A tyrosine on the surface of a helix marks the middle of this site on acylphosphatase from Euryarchaeota. To one side lies a patch of methionine and leucine, and to the other a loop with an isoleucine among charged neighbours. The binder is a helical minibinder. Its interfaces are predicted structures, and every change in binding is a computational estimate, with nothing measured.

Target sequence: MKTIEIRISGRVQGVGFRACVRKIATDLGIGGEVMNLPDGKVLITATGEPVVLDKFASMLYGCPRVIIRDLSLQEIPLVRFPEFTIQRGAYQYST

Starting binder: SPAEERRLFRYFLGAFLRFYRQAQGRIREMRKYNPRLARAAQRLFEQYRRVLRRLQRRGSVTLAEYEEVRRIMKQMNRYFLEFEEEMRRRAAQ

Structure prediction before any mutation:
């Protein structure tokens, strides 16, 4: 198992992309999280088997209404996630 | 296991077929406003179609084929984004 960060640019915010990512990751048994970034990109942190993570990245291109310009992967130190979630970032008002 | 491999193949093929249908619709729209760009995207789309037919006949995908499919999708997306930028520019005039 390894953990990767995936940074995605293109038409990727405001089009239902995070929900699509969560569904695919859940169906593949990948733990992690996805969030919108202030610069218009999407950040995914995902933990799983290396081959599965690579296939996961390819499947994101099929998300409806999404147009990926660039998708970059970077390995980071291992983090375990019990499930895959959508994170809302620091701008949420809930406690 | 062979059953798990078949399930994963069908799941991955589903994603590639969704991209196929989206690309088809985008190229159709592009033909209305920029036929030159649409022809360039159409050539990539024909490559994509050939790869998908091969995968469907064989019932499997190699690592090299995952990379090939991703490369073609990325190249088509460059044309799709170029088209969207052009349409935004026209709408702002």

Binder F19, R70 and M73 gather around that tyrosine, target Y61. Helix 1 of the binder also covers target M59, while helix 3 runs from target K55 to the loop at I67. Each variant is compared with the baseline, the best design so far.

## R18P

Binder R18, in helix 1, only grazes target G62. With proline in its place, the variant ranks far worse than the start, and no bound arrangement is predicted with confidence. So faint a contact is unlikely to explain this. More probably proline, which lacks a backbone amide hydrogen, disrupts the helix.

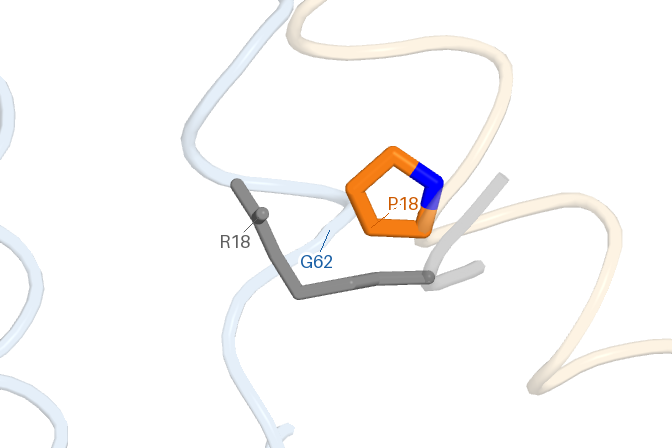
R18P is shown near target G62, with the old side chain gray, the new one orange and the target blue. In every panel, a dashed line is a polar contact in that particular model; the text counts only contacts that most of the models share.

## E84A

In helix 3, binder E84 forms a salt bridge with target R11 and rests against both R11 and I67. Trimmed to alanine, the design comes out far behind in the prediction. Its placement on the target becomes uncertain, and this substitution alone cannot separate lost charge from lost bulk.

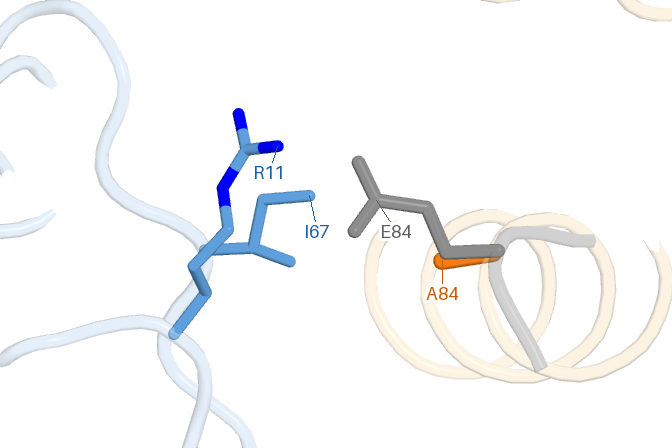
E84A is laid onto the earlier design's pose beside target R11 and I67.

## R26P

Proline replaces binder R26, a helix 1 residue that lies against target I67, close to the like charge of target R11. The variant ranks far worse and has no reliably modelled position. Any relief of repulsion is probably outweighed by a distorted helix and the loss of packing on the loop.

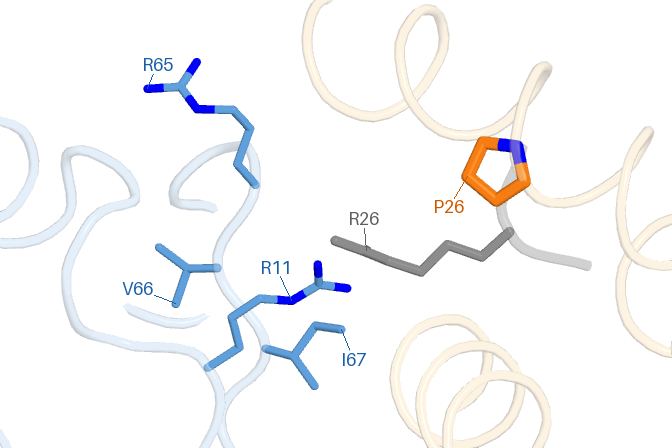
R26P appears with target R11, R65, V66 and I67.

## F80L

Binder F80 covers target I67 from helix 3, and here becomes leucine. The prediction puts this variant far behind. There is no dependable complex to inspect, but a smaller hydrophobic side chain may be unable to replace the broad ring over the isoleucine.

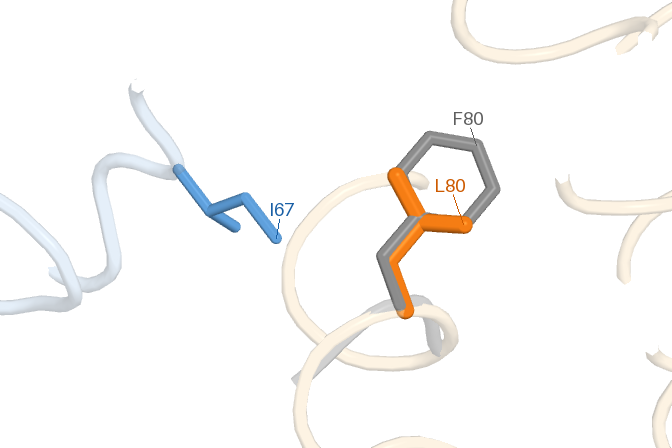
F80L is shown beside target I67.

## Y11L

Leucine also goes in for binder Y11, which reaches from helix 1 to hydrogen-bond with target D27 and touch D27, L28 and M59. This variant comes out ahead in the prediction and becomes the baseline.

Binder L11 keeps only the packing against target D27, and binder R70 stops packing against target S58. These losses do not explain the gain. Leucine's strong preference for helices may contribute.

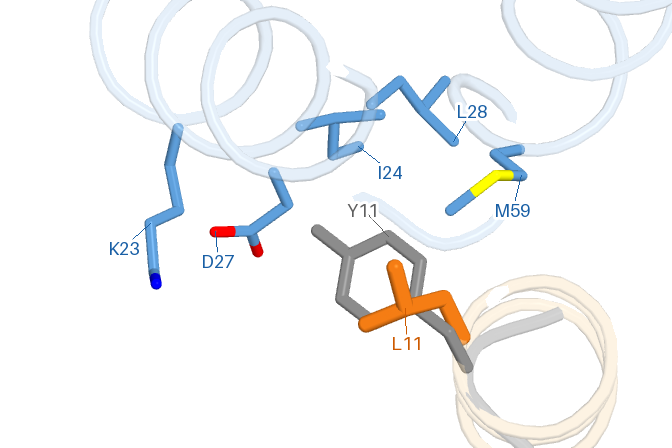
Y11L is seen among target K23, I24, D27, L28 and M59.

## K74V

Binder K74, in helix 3, lies against target D70 and forms a salt bridge with it. A valine here ranks worse than the Y11L baseline. The short side chain meets target Y61 instead, which apparently does not repay the lost charge pair. Valine's branching next to the backbone may also suit the helix less well.

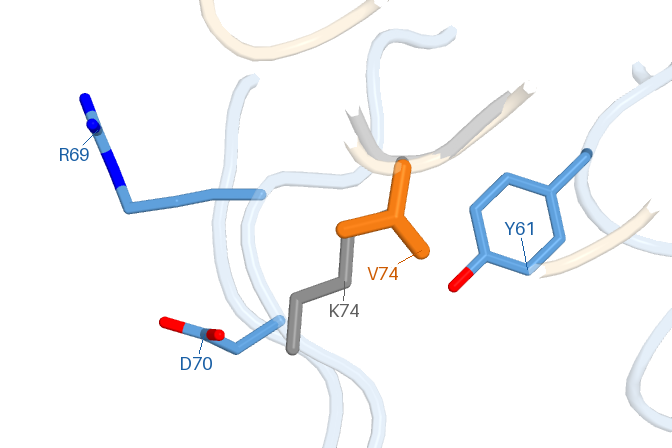
K74V is drawn with target Y61, R69 and D70.

## A15Y

The methyl group of binder A15, in helix 1, sits on target M59. Enlarging it to tyrosine leaves the ranking about the same, so alanine stays. The ring reaches target I24, M59 and G62, and binder L11 now touches M59 too. The cost of accommodating a large ring may offset the wider contact.

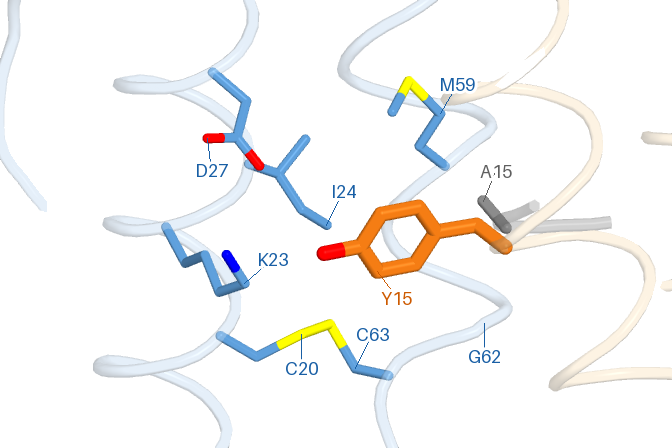
A15Y is shown with target C20, K23, I24, D27, M59, G62 and C63.

## R70F

Phenylalanine replaces binder R70 in helix 3. The arginine forms a salt bridge with target D54, hydrogen-bonds to the D54 backbone and to S58, and leans on Y61. The variant comes out behind in the prediction.

The ring packs against target S58 and Y61 but cannot supply those polar bonds, and binder K74 loses its salt bridge to target D70. Although binder Y66 gains contacts with target D54 and S58, this polar stretch seems better served by arginine.

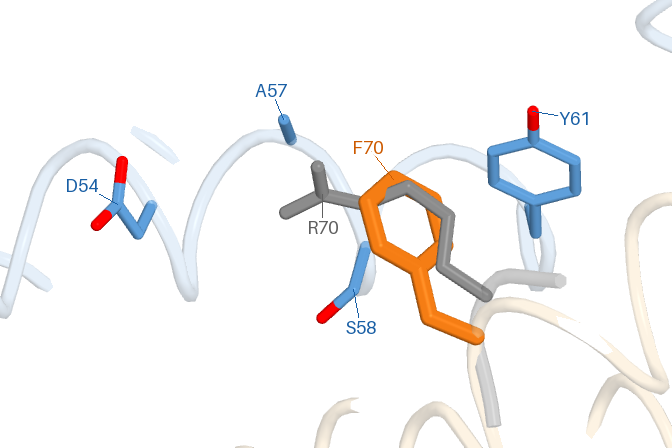
R70F faces target D54, A57, S58 and Y61.

## F16N

Binder F16, in helix 1, rests on target S58 and is changed to asparagine. The variant ranks about level with the baseline and is not kept. N16 has no lasting target contact, binder Q22 loses its hydrogen bond to the target R65 backbone, and binder R70 loses its polar bonds to target D54. The ring apparently adds little, though the contacts do not explain why the other losses are tolerated.

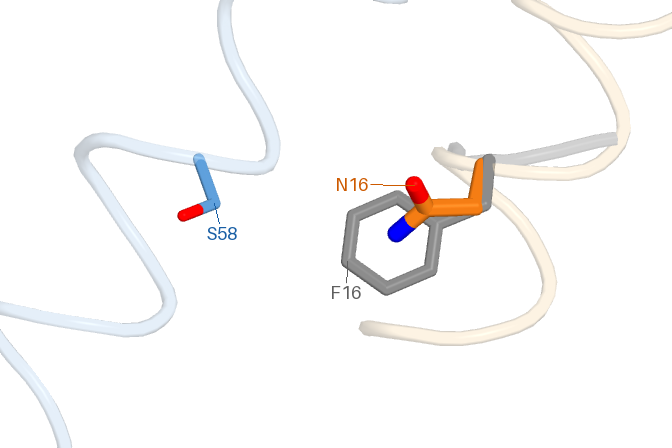
F16N is pictured next to target S58.

## E84Y

Tyrosine takes the place of binder E84, which pairs with target R11 and touches I67. The prediction is essentially unchanged, and glutamate remains. Y84 lies against target R11 without a salt bridge, suggesting that packing can stand in for charge. Shifts elsewhere may also balance out: binder R26 and Y66 gain hydrogen bonds to the target backbone, while binder F16 and R70 lose some packing.

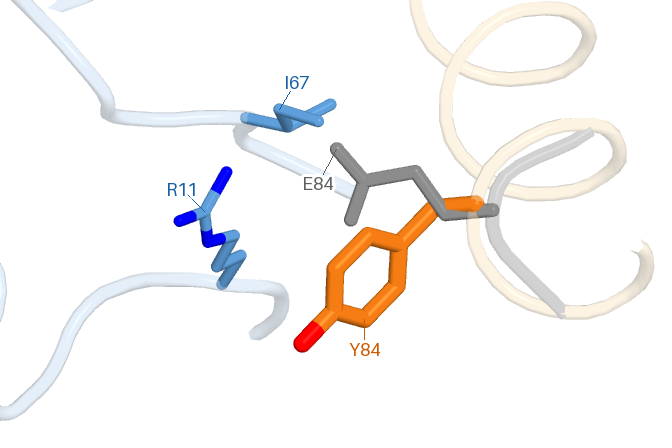
E84Y appears beside target R11 and I67.

## F16M

Binder F16, whose ring meets target S58, now becomes methionine. This variant ranks better, and F16M joins Y11L in the baseline.

M16 still touches target S58. Binder Y66 gains packing and a hydrogen bond with target D54, while binder R70 loses its salt bridge there. Since asparagine made little difference, removing the ring seems insufficient. A flexible, helix-friendly side chain that keeps the contact may let the surfaces settle together.

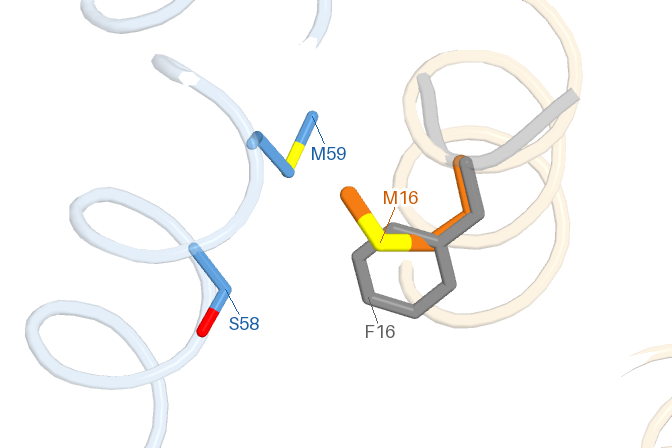
F16M is shown with target S58 and M59.

## E84V

Valine is substituted for binder E84, the salt-bridge partner of target R11 and a neighbour of I67. The result is roughly a tie, and the baseline stands. V84 packs against target R11, as binder L81 now does. Farther away, binder L8 and Y66 gain contacts with target K55, and Y66 loses its hydrogen bond to target D54. Taken with alanine and tyrosine, this suggests that enough bulk to reach R11 matters more than charge.

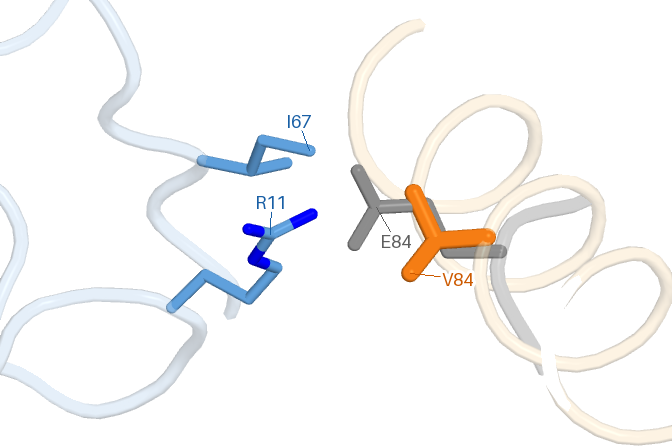
E84V is drawn alongside target R11 and I67.

## A91R

Binder A91, near the end of helix 3, makes no consistent contact with the target. With arginine there, the design ranks about the same, and the substitution is left out. The longer side chain finds no stable partner either, probably because it lies beyond the interface.

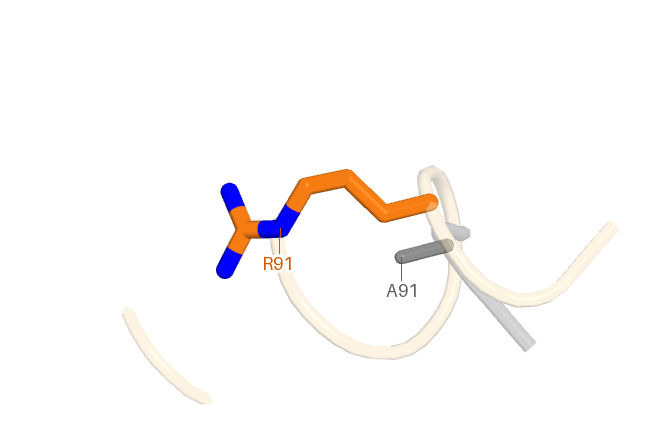
A91R is shown with no target residue near enough to draw.

## Y66I

Isoleucine replaces binder Y66 in helix 3, where the tyrosine touches target D54 and hydrogen-bonds to it. The variant comes out ahead in the prediction, and Y66I is carried forward.

I66 packs against target D54 and K55, and its backbone hydrogen-bonds to S58. Binder L8, F12 and L63 gain packing on target L28, S58 and D54, respectively. A more compact side chain plausibly lets both binder helices fit more closely against the target.

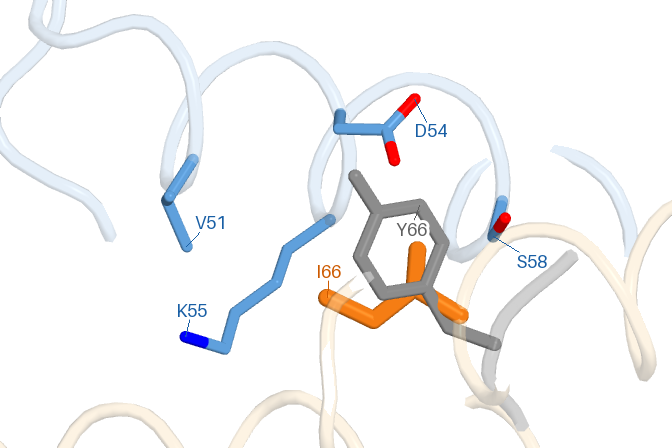
Y66I is seen with target V51, D54, K55 and S58.

## I66W

Binder I66, seated against target D54 and K55 with a backbone bond to S58, is exchanged for tryptophan. This ranks worse, so isoleucine is retained. W66 still touches target D54 and K55, but the backbone bond disappears, along with the packing that binder L8, F12 and L63 had just gained. New contacts with target K55 and R65 elsewhere apparently fail to compensate. As with tyrosine, a large ring may hold the surfaces apart.

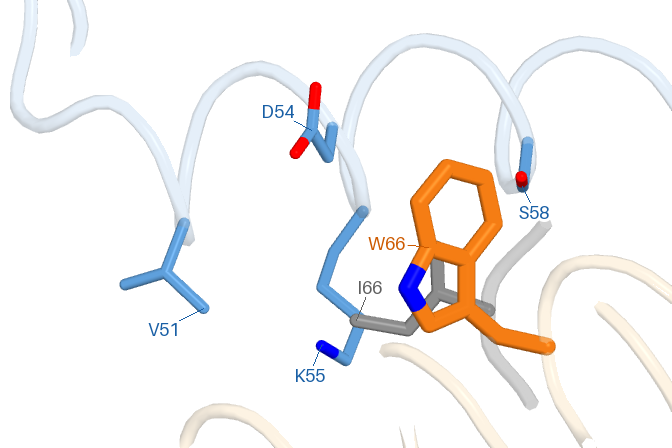
I66W appears with target V51, D54, K55 and S58.

## L8N

Binder L8, early in helix 1, touches target L28. Changing it to asparagine makes little difference to the prediction, and leucine stays. N8 maintains the contact, while distant binder R78 gains a salt bridge with target D70. This edge position may not need a hydrophobic side chain.

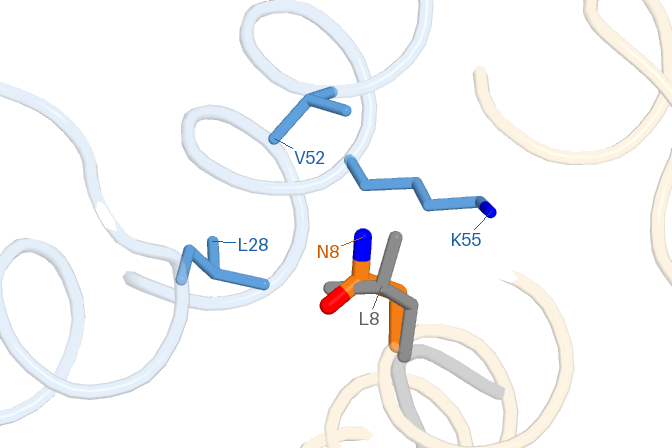
L8N is pictured with target L28, V52 and K55.

## E67K

In helix 3, binder E67 sits near target D54, which is also negative. Reversing the charge with lysine leaves the variant about level, and it is not adopted. K67 only brushes target D54. Both side chains may be too exposed to water for their charge to matter much.

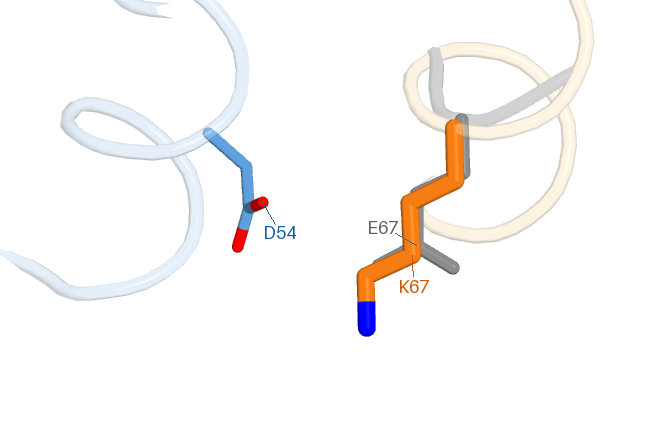
E67K is shown near target D54.

## R18K

Lysine replaces binder R18, which has only a glancing contact with target G62. The variant ranks about the same, leaving the baseline unchanged. K18 rests against G62 with no evident benefit. This tolerance supports the idea that proline's effect here comes from the backbone.

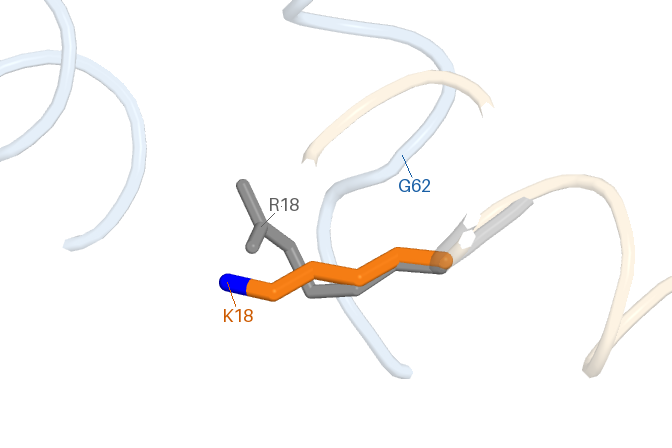
R18K is drawn beside target G62.

## The resulting design

The best design carries Y11L, F16M and Y66I. It ranks far better than the start, and its interface is predicted with confidence.

Final binder: SPAEERRLFRLFLGAMLRFYRQAQGRIREMRKYNPRLARAAQRLFEQYRRVLRRLQRRGSVTLAEIEEVRRIMKQMNRYFLEFEEEMRRRAAQ

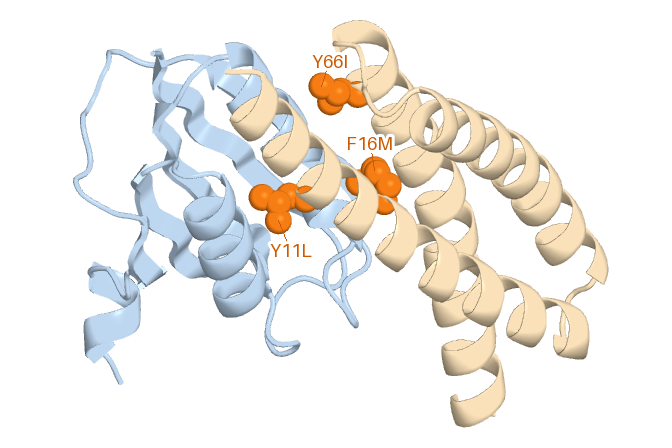
The whole complex shows the target in pale blue, the binder in pale orange and the side chains changed from the start as orange spheres.

Along the target's helices, the predictions favor moderately sized nonpolar side chains over aromatic rings at binder positions 11, 16 and 66: leucine by target D27, methionine on S58 and isoleucine against D54 and K55. Rings remain at binder F12 and F19, over target M59 and Y61, though neither is varied here. Positive side chains are preferred at binder R70, facing target D54 and S58, and at binder K74, facing target D70.

At the target's loops, the predictions favor phenylalanine at binder position 80 over I67, and something larger than alanine at position 84 against R11, charged or not. The substitutions tried at binder positions 8, 15, 67 and 91 offer little. The changes to avoid, by these predictions, are proline within helix 1, nonpolar replacements for binder R70 or K74, a bulky ring at position 66, and thinner coverage of target I67 and R11 through F80L or E84A.